A glutamine on a strand of the target, a bacterial DUF1653 domain-containing protein, lies within a site that also takes in the N-terminal loop, a short helical stretch and other strand residues. The binder is a 124-residue nanobody, numbered sequentially along its chain. All structures and binding effects here are computed, not measured, and may be mistaken.

Target: MHLPPGRYKHFKGNYYQVIGVAKHSETEEPLVVYRSEKDNSLWVRPLAMFTEQVEVNNQLISRFTYLGQDNLSEGI

Starting nanobody: QVQLQESGGGLEQAGDSLRLSCAASGLTEYIYNDGWFRQAPGKEREFVAYINAVSGSTYYTNSVKGRFTISRDNAKNTVYLQMNSLKPEDTAVYYCARPPVGKPATNAADYAYWGQGTQVTVSS

Structure prediction before any mutation:
């Protein structure tokens, strides 16, 4: 099960690089491993939550919006 | 390449029920969610229902809430649309589609894979 690699925008506006999807060693739950572009911190989140839609201002948007594999470049 | 095949369309009376199926075949590299759209004569294709492939969370356009149910068959990689209490306004070609993860569920322009459509006609 593959998540598209590359840059994502969180619905609150911050940007992240998805490193991959790992399994929790005890539960085997798939977890997205991603890095904040703001401070380089490393985060995990369940794949189910990472891929969810959220409701903002009566509009349904992605919690994380895929921007492509353009790592640090903005201008493609 | 992913291929989608709808089935189950037909002619129904108002108040009747109908179940559409969408079977997926072919290789997919990435996680895709499942969606149903419809296009009535002279109108643009509109969002009907969506299911998240990972969580199972569902979303519906307002005009079908409480009447339509989207579901998945885990064993067959098949998605269904159960349509109850059909109305003449539900008359349309129904398309299943697969949006890539990270795209809005309701925007048809973001969907990469589409079926060929199945006609649903509801007479009063």
């Amino acid at each position: 099960m593959h998540l598209p690699p590359g840059r994502y925008k969180h619905f609150k506006g911050n940007y992240y690089q998805v490193i991959g999807v790992a399994k929790h060693s005890e539960t085997e739950e798939p977890l997205v491993v991603y890095r904040s572009e703001k401070d380089n911190s490393l985060w995990v989140r369940p794949l189910a939550m990472f891929t969810e839609q959220v409701e903002v201002n009566n509009q349904l948007i992605s919690r994380f919006t895929y921007l492509g594999q353009d790592n640090l470049s903005e201008g493609i | 390449q992913v291929q989608l095949q709808e089935s189950g369309g037909g002619l129904e009376q108002a108040g009747d029920s109908l179940r559409l199926s969408c079977a997926a075949s072919g290789l997919t590299e990435y996680i895709y969610n499942d969606g149903w759209f419809r296009q009535a004569p002279g109108k643009e294709r509109e969002f009907v229902a969506y299911i998240n492939a990972v969580s199972g969370s569902t979303y519906y356009t307002n005009s079908v809430k409480g009447r339509f149910t989207i579901s998945r068959d885990n064993a067959k990689n098949t998605v269904y649309l159960q349509m109850n209490s059909l109305k003449p306004e539900d008359t349309a070609v129904y398309y299943c589609a697969r949006p890539p993860v990270g795209k809005p569920a309701t925007n048809a322009a973001d969907y990469a894979y589409w079926g060929q459509g199945t006609q649903v006609t509801v007479s009063s």

Each round mutates the baseline, the best design so far. At the outset, the nanobody has no reliable modelled placement on the target.

Round 1 makes A105->N in CDR3, where the alanine has no contacts that can be assigned. The prediction reads: probably a worse binder. The variant is also unplaced, so contacts cannot explain the drop, and the starting design stays.

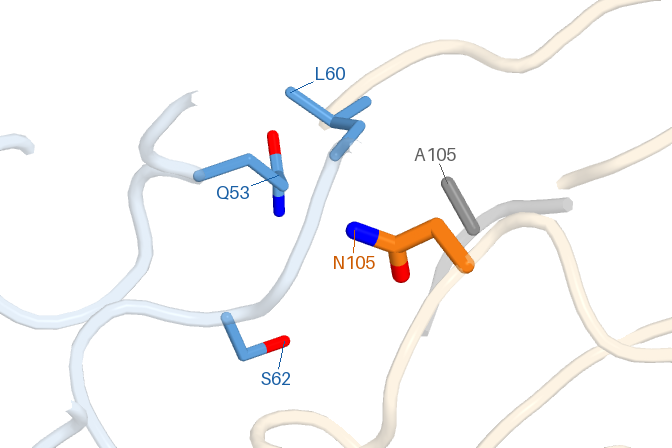
A105->N near target Q53, L60 and S62, with the old side chain gray, the new one orange and target residues blue. Dashes in these pictures mark polar contacts in a single prediction; the text counts only contacts that most of the models share.

Round 2 combines S55->D, S57->Q and Y59->F in CDR2, again with no known contacts. This variant is predicted to lose affinity. It adds a charge, lengthens a polar side chain and removes a ring hydroxyl, but it finds no dependable pose and no single mutation can be blamed.

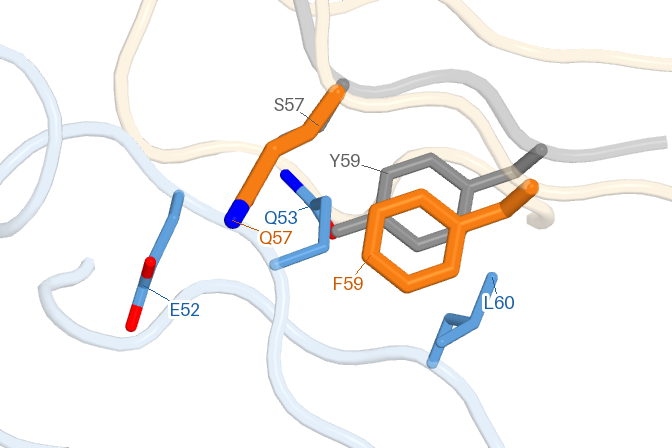
S57->Q and Y59->F near target E52, Q53 and L60.

Round 3 pairs I31->Y in CDR1 with Y59->W in CDR2, neither with an established partner. Predicted recognition of the target is improved over the baseline. A defined pose emerges, with binder W59 against target E55 and L60, while binder Y31 makes no lasting contact. The broad indole plausibly suits the leucine's nonpolar surface, though the two mutations are not separated. Both are carried forward.

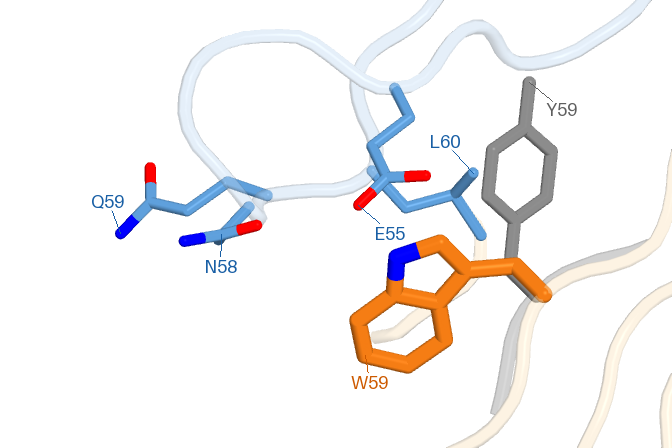
Y59->W near target E55, N58, Q59 and L60.

Round 4 makes V101->L in CDR3, where the valine nestles against target L3, P4 and T51. Grafting it onto the baseline is expected to loosen the grip on the target. The pose becomes uncertain. Leucine is also nonpolar but reaches farther, which suggests a niche with little spare room. Valine stays.

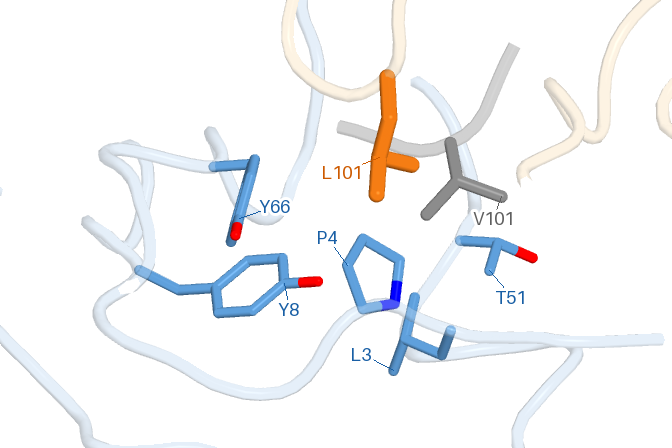
V101->L among target L3, P4, Y8, T51 and Y66.

Round 5 makes A105->I. In this baseline, the alanine rests on target Q53 and hydrogen-bonds to it through its own backbone. With isoleucine present, the modelled hold slackens. No clear pose remains, perhaps because the bulkier side chain keeps the backbone away from the glutamine.

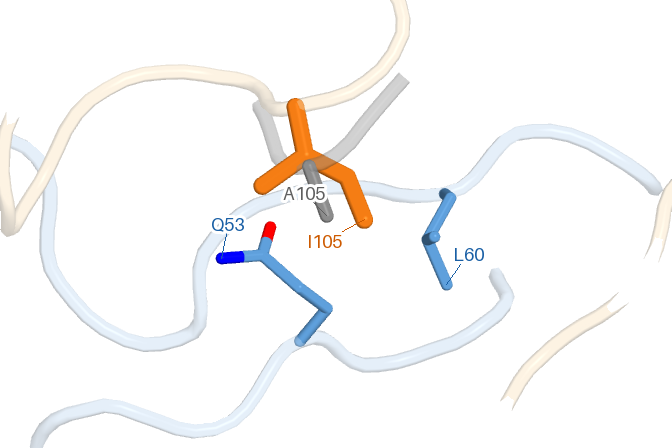
A105->I beside target Q53 and L60.

Round 6 tries A105->T, replacing the same alanine at target Q53. The computed verdict is greatly reduced binding. Again the nanobody does not settle. Threonine is smaller than isoleucine but still branches next to the backbone and may crowd it too; why it costs more is unclear.

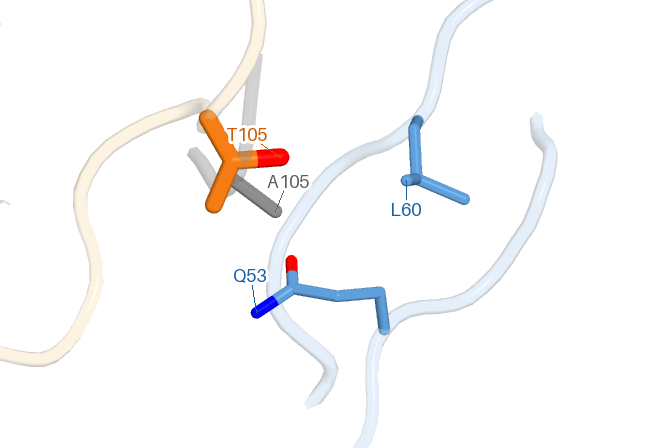
A105->T beside target Q53 and L60.

Round 7 returns to A105->N, now with the alanine's backbone bond and packing at target Q53 in place. The prediction: probably a weaker binder. Its placement is unreliable as well. Nonpolar, hydroxyl and amide replacements all fall short, so size is the likeliest shared problem, and alanine stays.

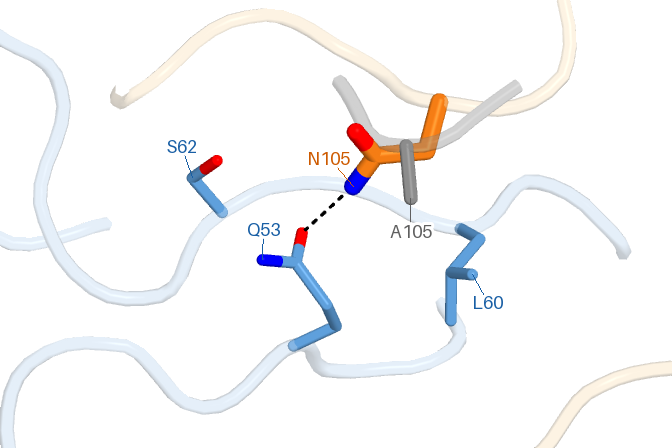
A105->N beside target Q53, L60 and S62.

Round 8 makes G102->M in CDR3, where the glycine forms a main-chain hydrogen bond with the backbone of target Y66. The variant is expected to lose affinity. It has no well-defined pose. Glycine permits close approach and unusual backbone angles, and methionine may deny the loop either one. Glycine is kept.

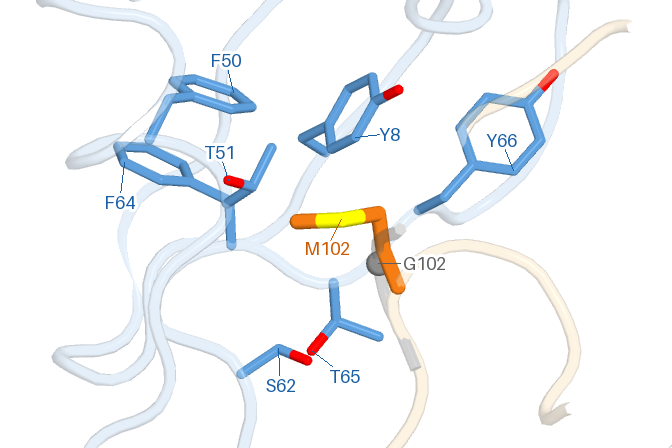
G102->M near target Y8, F64, T65 and Y66.

Round 9 makes L27->W in CDR1, where the leucine only grazes target M1. Modelled recognition of the target is far better than in the baseline. The tryptophan itself has no persistent target contact. Elsewhere, binder Y32 gains packing on target L47 and A48, and binder S57 bonds to target E52, while hydrogen bonds from binder N33 to target T51 and from the binder K103 backbone to target S62 disappear. The effect seems indirect, perhaps through the shape of CDR1. W27 joins the baseline.

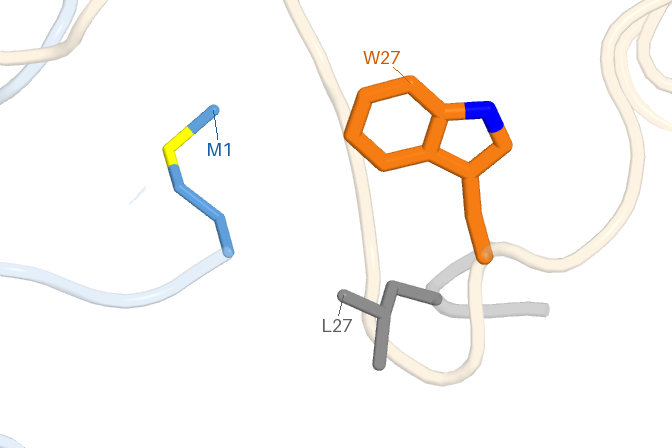
L27->W near target M1.

Round 10 combines Y50->P and N52->S in CDR2. The tyrosine lies on target Q53 and L60 and bonds to the Q53 backbone; the asparagine bonds to the backbone of target A48 and touches target E52. Grafting the pair onto the baseline sharply loosens its predicted grip. The pose is no longer trustworthy. Proline removes the ring and hydroxyl and may distort the strand, while serine has less reach, so either could be responsible. Neither is kept.

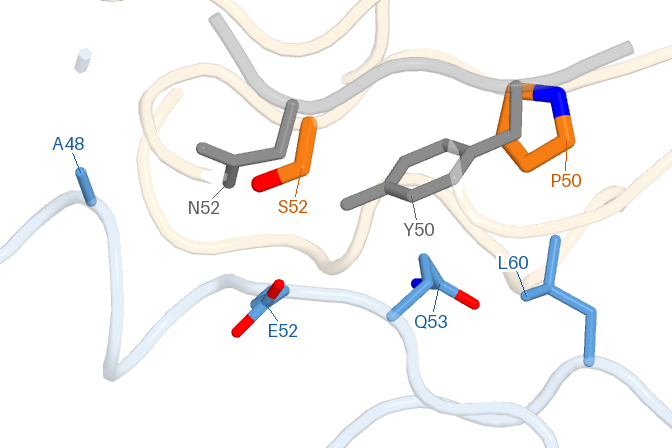
Y50->P and N52->S near target A48, E52, Q53 and L60.

Round 11 makes P99->A and P100->L in CDR3, where neither proline touches the target consistently. With both mutations present, the hold is expected to stay about the same. Binder L100 now meets target P4 and Y66, though A99 still has no partner. Binder E29 pairs backbones with target H2, and binder Y30 reaches target L3 and P4. However, binder Y32 leaves target L47 and A48, and binder N33 loses a bond to the target T51 backbone. Gains and losses appear to cancel, and the baseline is unchanged.

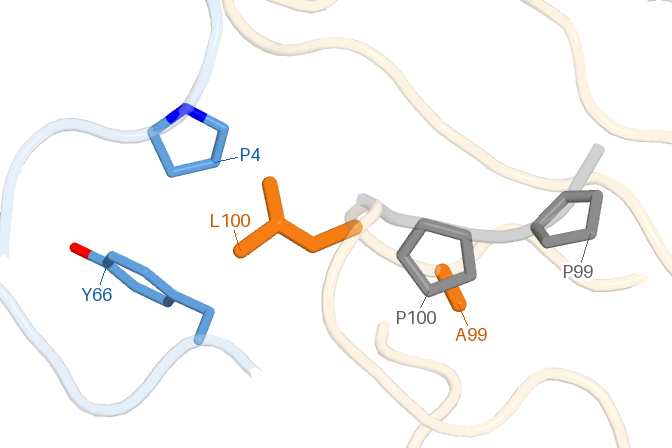
P99->A and P100->L near target P4 and Y66.

Round 12 pairs N52->F with S55->K. The asparagine bonds to the target A48 backbone and touches target E52; the serine bonds to target E52 and lies against target M49. The predicted verdict is much reduced binding. No convincing pose is found. Lysine could in principle pair with the glutamate, but both replacements are large, and phenylalanine's ring cannot take over the asparagine's hydrogen bond. Compact polar residues probably fit better, and the originals stay.

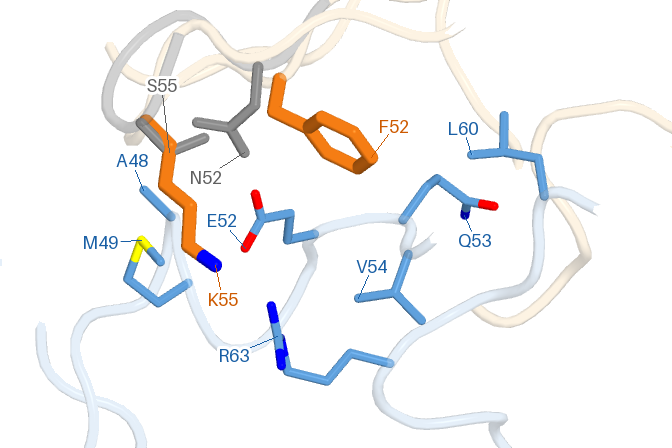
N52->F and S55->K near target A48, M49 and E52.

Round 13 combines Y30->F and Y32->D in CDR1. Binder Y30 pairs backbones with target M1 and touches target P30, while binder Y32 covers target L47 and A48. The prediction: probably a far worse binder. The pose dissolves. Putting a carboxylate against a nonpolar patch looks costlier than dropping a hydroxyl, although the two are not tested apart. Both tyrosines remain.

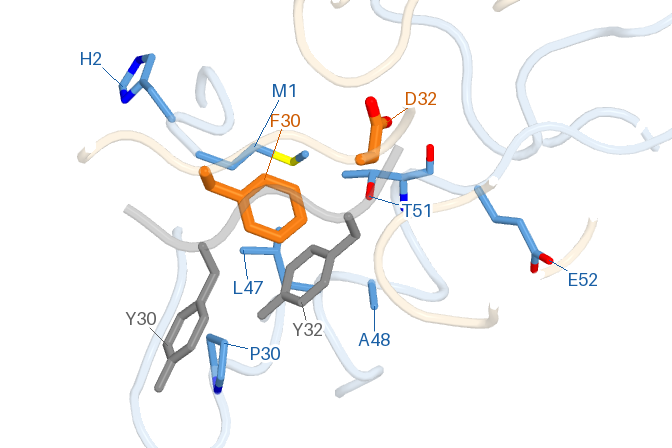
Y30->F and Y32->D near target M1, P30, L47 and A48.

Round 14 makes A53->W in CDR2 together with P99->A and P100->L; none of the old residues has a stable target contact. This variant is predicted to gain affinity. The pose shifts, with binder W53 on target M1 and binder L100 on target P4 and Y66. Binder E29 pairs backbones with target H2 and binder Y30 meets target P4 and P5, while binder Y32 and N33 lose the same contacts as in round 11. The proline replacements alone were about neutral, so W53 makes the difference in this setting, plausibly by laying its ring on the methionine. All three are carried forward.

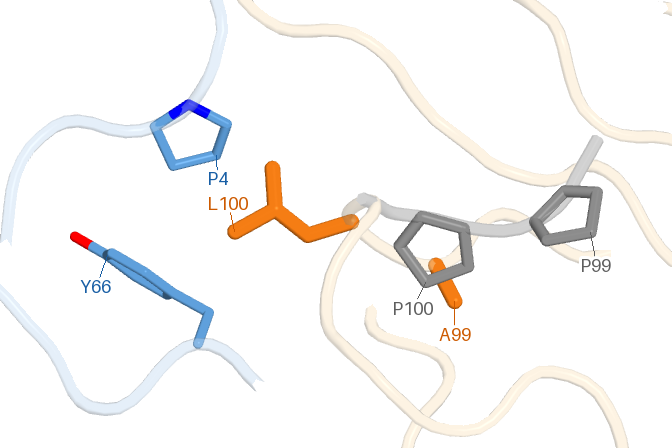
P99->A and P100->L near target P4 and Y66.

Round 15 combines Y31->L, L100->P and A105->N. Binder Y31 now contacts target M1, H2 and L47 and pairs backbones with H2. Binder L100 covers target P4 and Y66, and binder A105 touches target Q53 and bonds to it through the backbone. Computed recognition is far poorer than in the baseline. Binder L31 keeps the tyrosine's contacts and adds target L3, but binder P100 loses its hold. Binder N105 still touches target Q53, yet the backbone bonds to it from binder positions 103 and 105 are both gone. This fits the earlier trouble with larger residues at 105, though the blame cannot be divided. None is kept.

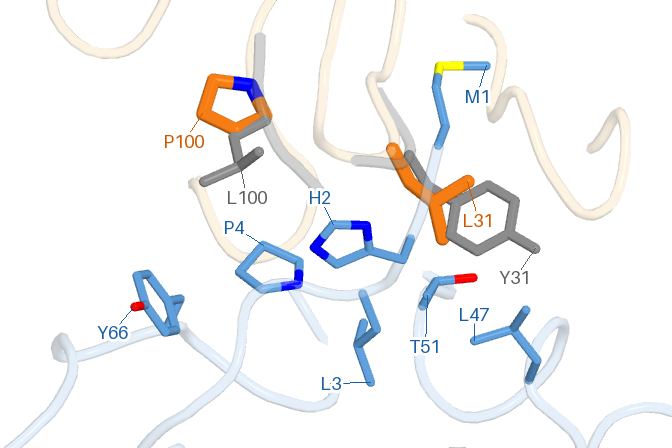
Y31->L and L100->P near target M1, H2, P4, L47 and Y66.

Round 16 makes P104->S in CDR3, where the proline just brushes target Q53 and S62. Grafting it onto the baseline improves the predicted grip. The serine only skims target Q53 and L60, so direct contacts do not explain the gain. Removing the proline ring may let the flanking backbone settle against the glutamine. The mutation is kept.

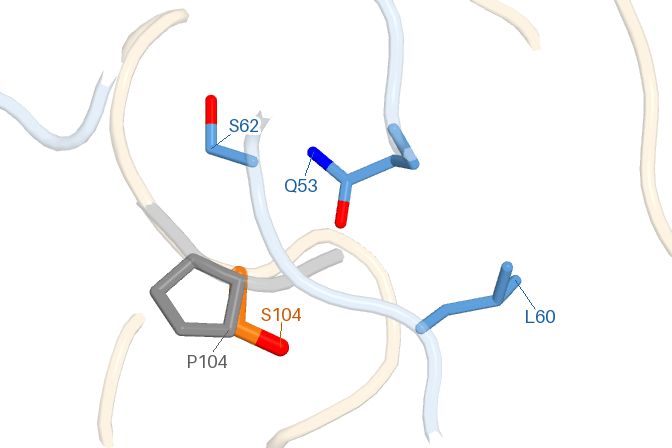
P104->S near target Q53, L60 and S62.

The round 16 design is the best overall, carrying L27->W, I31->Y, A53->W, Y59->W, P99->A, P100->L and P104->S. It has a confidently modelled interface and is predicted to bind far better than the starting nanobody.

Final nanobody: QVQLQESGGGLEQAGDSLRLSCAASGWTEYYYNDGWFRQAPGKEREFVAYINWVSGSTWYTNSVKGRFTISRDNAKNTVYLQMNSLKPEDTAVYYCARALVGKSATNAADYAYWGQGTQVTVSS

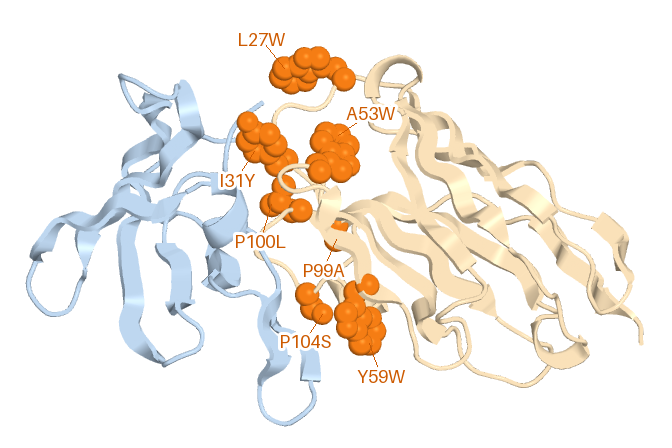
The final complex, with the target pale blue, the binder pale orange and the side chains that differ from the start as orange spheres.

For this target, the predictions favor a CDR3 that approaches backbone first. Binder G102 pairs with the main chain of target Y66, and the backbones of binder K103 and A105 bond to target Q53. That calls for glycine at 102 and alanine at 105, with serine preferred to proline at 104. Beside them, binder V101 fits against target P4 and T51, and binder L100 covers target P4 and Y66.

The predictions also favor aromatic cover around the edges: binder Y30, Y31 and W53 along the target's N-terminal loop, binder Y50 on target Q53, and binder W59 on target L60. Tryptophan at binder position 27 helps without a steady contact. In CDR2, binder V54 supplies nonpolar packing on target L47, A48 and T51, while small polar side chains make hydrogen bonds, binder N52 to target T51 and binder S55 and S57 to target E52.

The clearest thing to avoid is extra bulk at binder positions 101, 102 and 105. Proline at 50, aspartate at 32 and replacements for 52 or 55 are also suspect, though each was tried only in combination.